# Substitutions in an antibody Fv designed against EthD

The target was the ethyl tert-butyl ether degradation protein EthD from Helotiales.

Target sequence: MASQEIVVTLLYPATEKFDMNYYLTSHMATVEKQFTPTGLTKWQVVKAAPDTGYSTVCHLWFKSKEAADECFASAGNIMADIPNYTDVKPVTIGGQVVGGN

Starting Fv, numbered sequentially along each chain: VH: EVQLVESGGALVQPGRSLRLSCAASGFAFDYYEMHWVRQAPGKGLEWVSGISSDGSNIGYADSVKGRFTISRDNAKNSLYLQVNSLRAEDTALYYCVKLSQLNGGGKYANGFIDYWGQGTLVTVSS VL: DIVMTQFPLSLPVTPGEPASISCRSSQSLNNFGRLGSIDWYLQKPGQSPQLLIYLVANRASGVPDRFSGSGSGTDFTLKISRVEAEDVGVYYCMQDQFPYTFGQGTRLEIK

A model of the two together, with the target as the first chain:
Amino acid sequence: MASQEIVVTLLYPATEKFDMNYYLTSHMATVEKQFTPTGLTKWQVVKAAPDTGYSTVCHLWFKSKEAADECFASAGNIMADIPNYTDVKPVTIGGQVVGGN
Amino acid sequence: EVQLVESGGALVQPGRSLRLSCAASGFAFDYYEMHWVRQAPGKGLEWVSGISSDGSNIGYADSVKGRFTISRDNAKNSLYLQVNSLRAEDTALYYCVKLSQLNGGGKYANGFIDYWGQGTLVTVSS
Amino acid sequence: DIVMTQFPLSLPVTPGEPASISCRSSQSLNNFGRLGSIDWYLQKPGQSPQLLIYLVANRASGVPDRFSGSGSGTDFTLKISRVEAEDVGVYYCMQDQFPYTFGQGTRLEIK
Repeated sequence: MASQEIVVTLLYPATEKFDMNYYLTSHMATVEKQFTPTGLTKWQVVKAAPDTGYSTVCHLWFKSKEAADECFASAGNIMADIPNYTDVKPVTIGGQVVGGN
Repeated sequence: EVQLVESGGALVQPGRSLRLSCAASGFAFDYYEMHWVRQAPGKGLEWVSGISSDGSNIGYADSVKGRFTISRDNAKNSLYLQVNSLRAEDTALYYCVKLSQLNGGGKYANGFIDYWGQGTLVTVSS
Repeated sequence: DIVMTQFPLSLPVTPGEPASISCRSSQSLNNFGRLGSIDWYLQKPGQSPQLLIYLVANRASGVPDRFSGSGSGTDFTLKISRVEAEDVGVYYCMQDQFPYTFGQGTRLEIK
């Protein structure tokens, strides 16, 4: 059976300015509080390997595309928080989960 | 202090060409994406073209594709716009603009316009 | 292309009164495949545009706190809590997804 589950991956281009403590304890706390009622099911933050062109990667799981779209449509305050932890805007890749455990 | 000084605007006939230049100072020019934005007399702002910090990614507005060529010389801290086959609708004040991102450069725009030049006027009239 | 529509296009205001400018995008700037934002620029008479608000709600250096931005999705707003004579000019929103597009501008004037 095909899953409706969606993963959105945010990739932060390499930068000298990324406050990981603020990101994990403040920014992602806000994301979790705001998005969980609408369908965020899991989040995961990864420190990217050197020489990948990125420094930080965030994965967000949503129960459906519609849930993800609804979360992001209300994310103005989330976007406005970016300068508090970094000087780069993330690249977004979203897609349907088609396999896994 | 960030400064962007444009030059090369002129009054020309349709079909002619110009080379617009922008001399940049006060920041590490080779770290920043640079763009051209234009404003027709009495009208609003229109994005024209952008170029990544290392020159590897270039974009054009549909209205200028095939006629305009953006380039940069990081050794000279200079941005250029070659404007060919000029039309009446290309009449505008052309701004050199700096984007805000440090060490940036990706497939998509990274940042906001934090500094604008004074503009150089291109007038296309028969 | 994402079309940005501003309203009102002309905004006469009595000094000391609030002002509100809306900017609407033709499609959501944020969804599972897009993380877009808007910035606001002010072009005072006879001057080049200058940055006012970036990333929806962040004031540029030197911008008074009477200016605030908000919004998400398709609807974005710039508010001036108390208009002063120096606020006269044309306000533009810009969305940052390729190709980059501006609203038509809102001319703020003192009544």

All structures and binding effects described here were computed, and none was measured.

## Heavy-chain N103R and light-chain F32R

Carrying heavy-chain N103R and light-chain F32R, the Fv was predicted to bind far worse than its parent, the starting design. Heavy-chain Asn103 had only grazed target Ala14, whereas light-chain Phe32, in CDR-L1, had packed against target Lys65 and Gly94 and hydrogen-bonded through its backbone to Asp69. The variant could not be placed reliably. Trading a ring for a positive charge beside a lysine may have hurt, but the two substitutions were not separated.

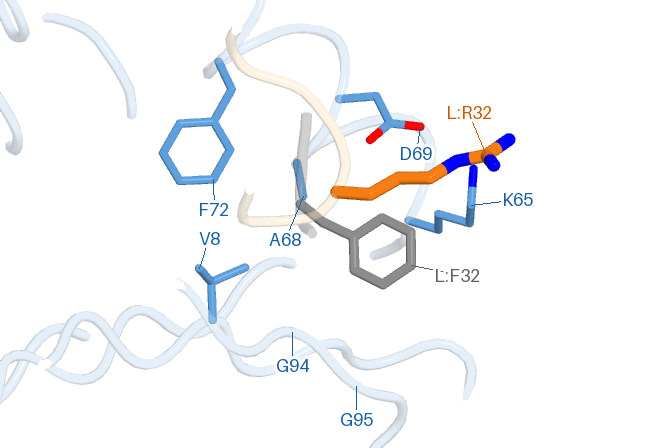
Light-chain F32R near target Lys65, Asp69 and Gly94, with the old side chain gray, the new one orange and target residues blue. Here and below, any dashes link polar atoms that lie close in one sampled model; the text goes by what most predictions agree on, which may be fewer bonds.

## Heavy-chain S53P

The binding prediction for heavy-chain S53P was essentially no change. Neither serine nor proline at this CDR-H2 position made a lasting contact with EthD, which probably explained the indifference. The parent was kept.

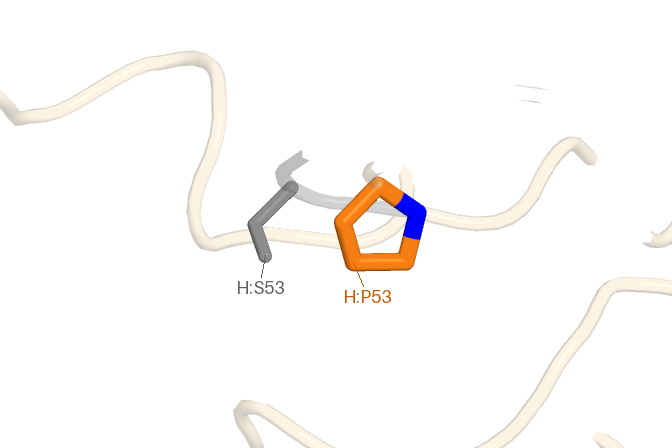
Heavy-chain S53P, with no target residue near enough to be drawn.

## Light-chain Y54W

The computed effect of light-chain Y54W was unfavorable for binding. This framework tyrosine had rested against target Pro83, a familiar pairing of aromatic and proline rings. Tryptophan gave no dependable pose, perhaps because the larger indole did not fit the same space, and the tyrosine stayed.

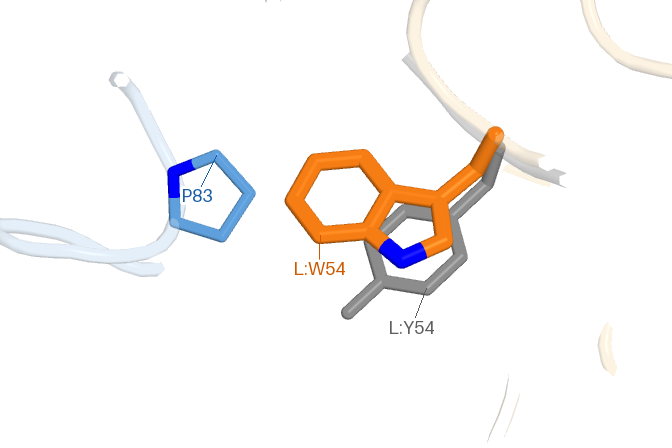
Light-chain Y54W overlaid on the parent's pose beside target Pro83.

## Light-chain L35E

In the modelled complex, light-chain L35E reduced affinity sharply and was dropped. Leu35, in CDR-L1, had packed against target Met79, Pro90 and Thr92, with a backbone hydrogen bond to Lys89. The glutamate variant had no convincing placement, plausibly reflecting the cost of burying a carboxylate against a largely nonpolar surface.

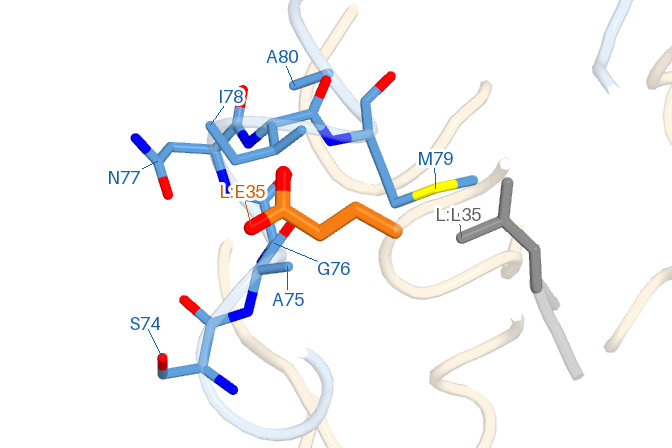
Light-chain L35E overlaid on the parent's pose, with target Ser74 through Ala80.

## Light-chain N58V

With light-chain N58V, the Fv was expected to bind much less well than the parent. Asn58, in CDR-L2, had hydrogen-bonded to the backbone of target Ala80 and leaned on Pro83. Valine's side chain cannot make that bond, a likely reason why no reliable complex emerged. The asparagine was retained.

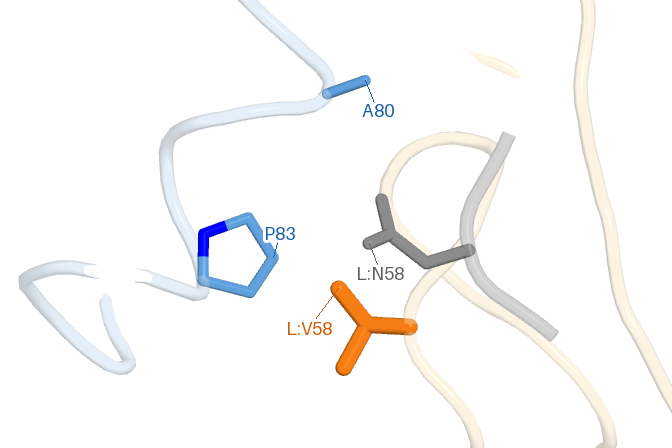
Light-chain N58V with target Ala80 and Pro83.

## Light-chain V56M and D96F

The prediction for light-chain V56M with D96F was a large loss of binding. Val56, in CDR-L2, had only brushed target Gly76 and Met79, while Asp96, in CDR-L3, had formed a salt bridge with target Lys89. The variant's pose was uncertain. Removing the charge pair was the more obvious suspect, although the longer methionine could also have contributed. Neither substitution was kept.

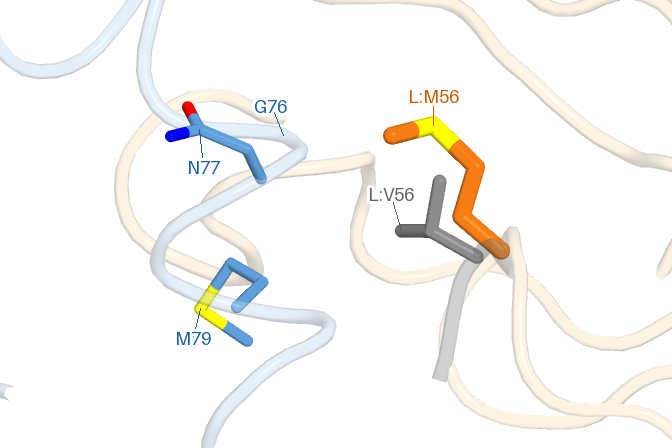
Light-chain V56M overlaid on the parent's pose near target Gly76, Asn77 and Met79.

## Light-chain F32Y and V56I

Together, light-chain F32Y and V56I had a favorable effect on predicted binding, and this design became the parent. Tyr32 preserved the phenylalanine's packing against target Lys65 and Gly94, along with the backbone hydrogen bond to Asp69. Ile56 now sat against target Gly76, which valine had scarcely reached.

Glycine leaves the surface of a helix open, so an extra methyl group may have filled a small gap there. The gain nevertheless belonged to the pair, since neither substitution was made alone.

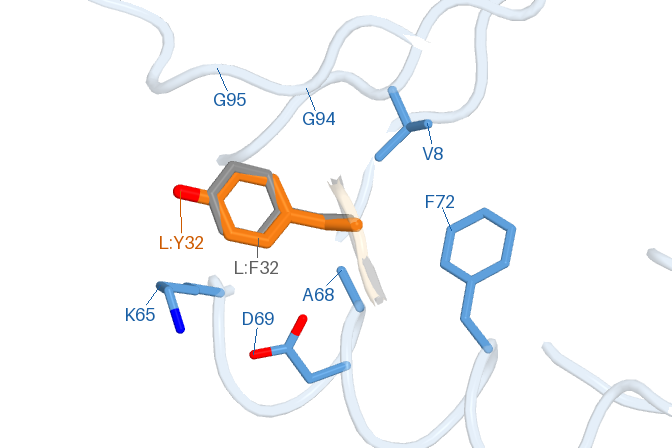
Light-chain F32Y among target Val8, Lys65, Asp69, Phe72 and Gly94.

## Light-chain N58D

For the Fv in complex with EthD, light-chain N58D was predicted to lower affinity greatly. The parent's asparagine had bonded to the backbone of target Ala80 and packed against Pro83, but aspartate yielded no trustworthy pose and was discarded. It has nearly the same shape, yet is charged and lacks the amide's donor group. Taken with the valine result, this suggested that the position needed to donate a hydrogen bond to a backbone carbonyl.

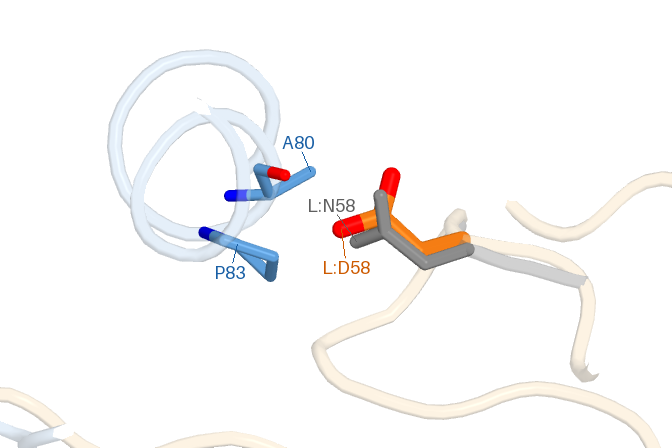
Light-chain N58D overlaid on the parent's pose beside target Ala80 and Pro83.

## Light-chain Y32H and N58D

Carrying light-chain Y32H and N58D, the design was computed to bind far worse than the parent and was set aside. Tyr32 had engaged target Lys65, Asp69 and Gly94, and Asn58 target Ala80 and Pro83; their replacements could not be located with confidence. Because N58D alone had caused a large loss, little could be learned about the histidine.

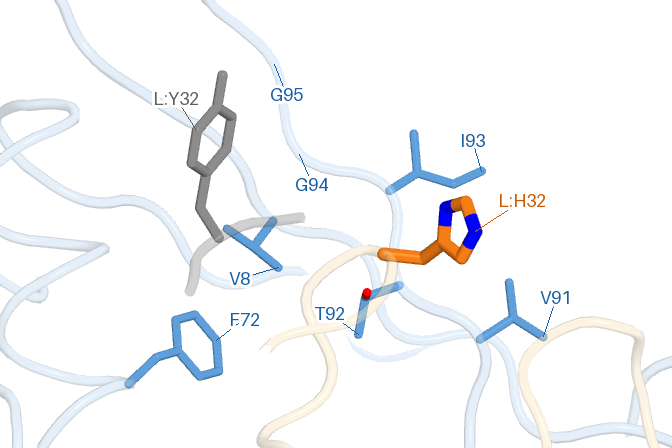
Light-chain Y32H overlaid on the parent's pose near target Val8, Phe72, Thr92 and Gly94.

## Light-chain N30A and Y32G

The binding prediction for light-chain N30A with Y32G was a steep loss, so the parent stood. In CDR-L1, Asn30 had lain against target Phe72 and Tyr32 against target Lys65 and Gly94. No settled pose was found for the variant. Glycine removed the ring and may have loosened the loop, but this design alone could not apportion the damage.

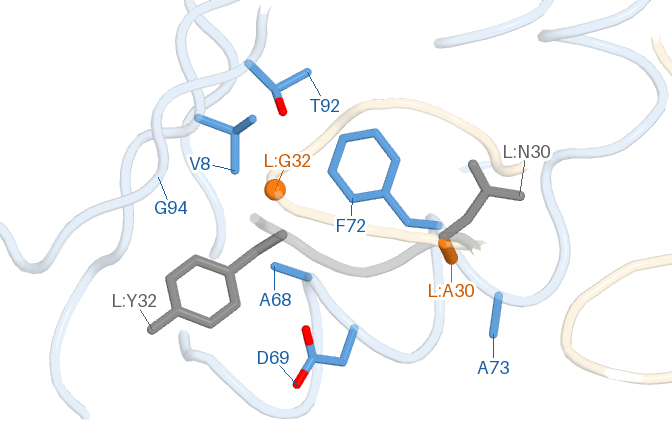
Light-chain Y32G and N30A overlaid on the parent's pose near target Asp69, Phe72 and Gly94.

## Light-chain L35G

The modelled effect of light-chain L35G was strongly unfavorable for binding. In this parent, Leu35 had covered target Met79 and Thr92 and made its backbone hydrogen bond to Lys89. Glycine could in principle keep such a bond, yet gave no credible complex. With both glutamate and glycine faring badly, nonpolar bulk seemed to matter here, and the leucine remained.

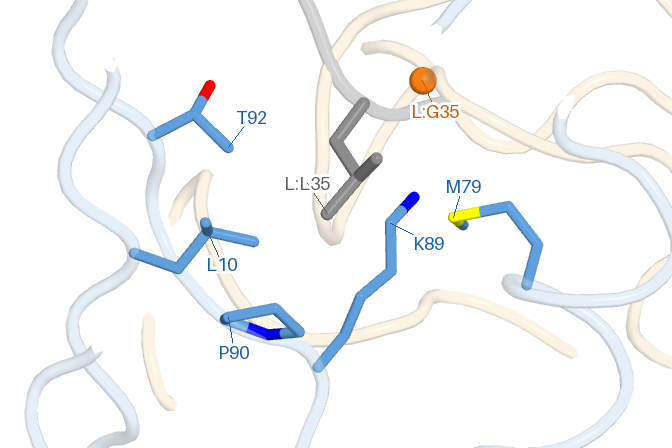
Light-chain L35G overlaid on the parent's pose among target Leu10, Met79, Lys89, Pro90 and Thr92.

## Light-chain G36E

Light-chain G36E markedly reduced the computed affinity of the complex and was not carried forward. Gly36, in CDR-L1, had made only glancing contact with target Met79 and Lys89. A glutamate might have paired with that lysine, but the variant had no reliable pose. The sparse contacts did not explain the loss; possibly the loop needed glycine's small size or backbone freedom.

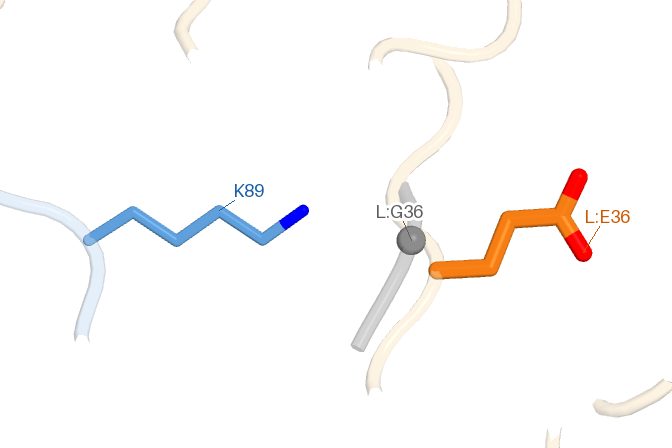
Light-chain G36E with target Lys89.

## Light-chain N30R and Y32A

With light-chain N30R and Y32A, the Fv was predicted to bind much more weakly than the parent, which was retained. Asn30 had met target Phe72, and Tyr32 target Lys65, Asp69 and Gly94, but the new arrangement was unresolved. Losing the aromatic side chain again coincided with a large loss, though the long, charged arginine could have been responsible too.

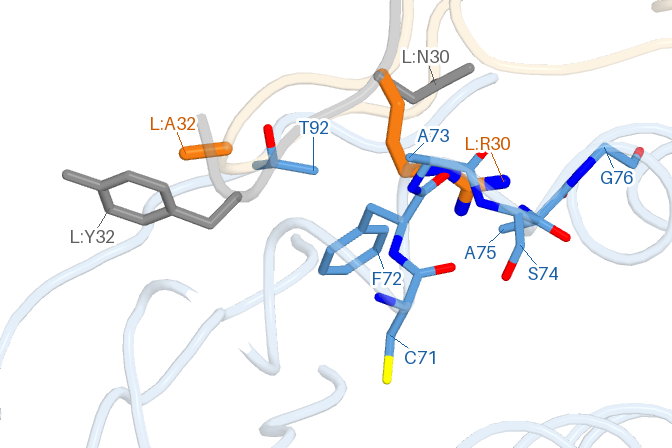
Light-chain Y32A and N30R overlaid on the parent's pose, with target Cys71 through Gly76 and Thr92.

## Light-chain N30A

The prediction for light-chain N30A alone was a gain in binding, making this design the parent. Alanine packed against target Phe72 as asparagine had. A methyl group probably suited the phenyl ring better than an amide, which must shed water on burial. The result also pointed to Y32G as the damaging member of the earlier N30A and Y32G pair.

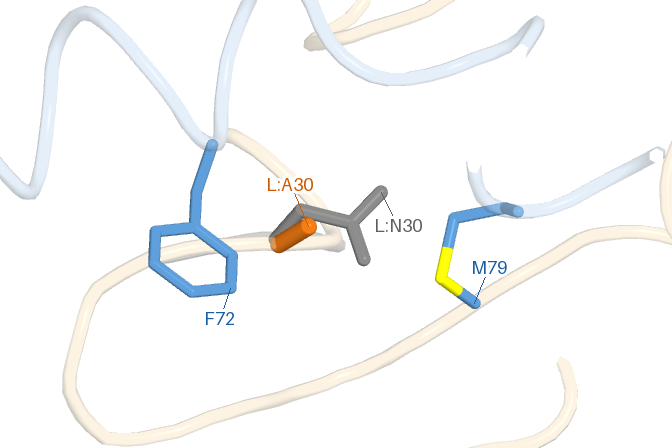
Light-chain N30A with target Phe72 and Met79.

## Light-chain R34I

The expected effect of light-chain R34I on binding was highly unfavorable, and the arginine stayed. Arg34, in CDR-L1, had merely skimmed target Thr92, so direct contacts did not account for the loss or for the variant's uncertain placement. A β-branched residue may have disturbed the loop beside light-chain Leu35.

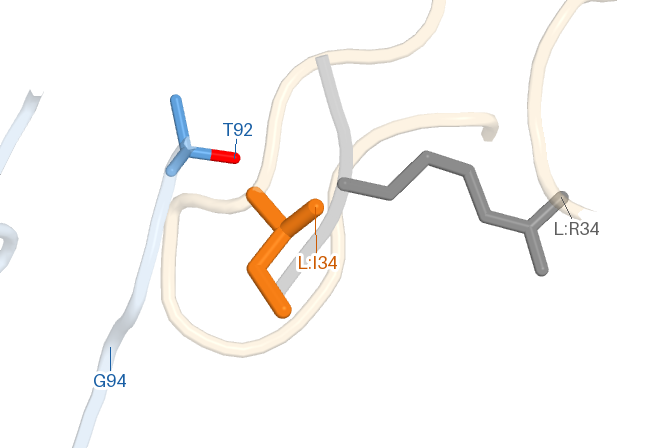
Light-chain R34I with target Thr92 and Gly94.

## Light-chain G33L

In the modelled complex, light-chain G33L enhanced affinity over the parent and was kept. Gly33 had lightly touched target Thr92, and leucine only brushed Thr92 and Gly94. The clearer changes lay elsewhere in CDR-L1: light-chain Tyr32 gained packing against target Ile6, while light-chain Leu35 gained target Leu10 and lost Pro90. The substitution may therefore have acted indirectly, reseating the loop against nonpolar residues of the target's strands.

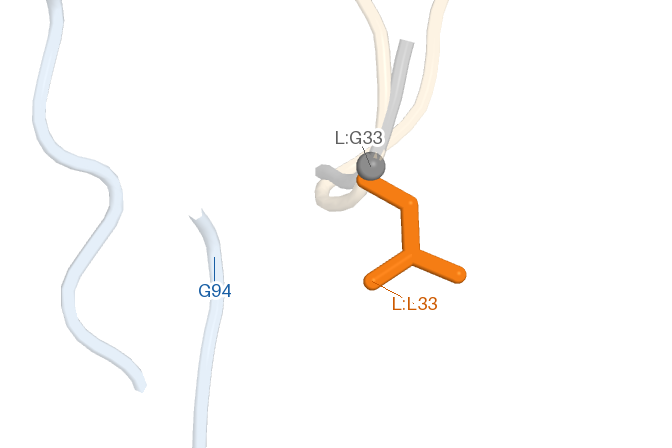
Light-chain G33L beside target Gly94.

## Light-chain N30A, F32Y, G33L and V56I combined

The best design carried these four light-chain substitutions with an unchanged heavy chain. It was predicted to bind far better than the starting Fv, and its interface was modelled with confidence.

Final sequence: VH: EVQLVESGGALVQPGRSLRLSCAASGFAFDYYEMHWVRQAPGKGLEWVSGISSDGSNIGYADSVKGRFTISRDNAKNSLYLQVNSLRAEDTALYYCVKLSQLNGGGKYANGFIDYWGQGTLVTVSS VL: DIVMTQFPLSLPVTPGEPASISCRSSQSLANYLRLGSIDWYLQKPGQSPQLLIYLIANRASGVPDRFSGSGSGTDFTLKISRVEAEDVGVYYCMQDQFPYTFGQGTRLEIK

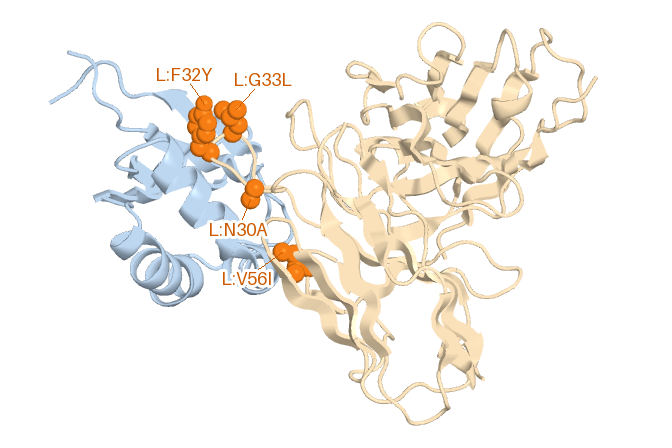
The whole final complex, with the target pale blue, the binder pale orange and the side chains that differ from the start as orange spheres.

## What the predictions favored against EthD

The predictions favored an interface carried mostly by the light chain. In CDR-L1, that meant a small nonpolar residue at position 30 against target Phe72, tyrosine or phenylalanine at 32 against target Lys65 and Gly94, and leucine at 33. Light-chain Leu35 supplied hydrophobic bulk, ultimately against target Leu10, Phe72 and Met79. Around CDR-L2, light-chain Tyr54 and Leu55 covered target Pro83, and Ile56, introduced only alongside Tyr32, reached target Gly76.

The favored polar groups were an amide at light-chain position 58 for the backbone of target Ala80 and, on less direct evidence, a carboxylate at light-chain 96 for target Lys89. Light-chain Ser72 and Gly73 bonded to the backbone of target Ala73, and heavy-chain Gln101 engaged target Val88 and Lys89, although these positions were never varied.

In the light chain, the predictions argued against glutamate or glycine at 35, valine or aspartate at 58, tryptophan at 54 and, from paired substitutions only, removal of the ring at 32. They also favored keeping Arg34 and Gly36, where slight contact with the target did not make substitution safe.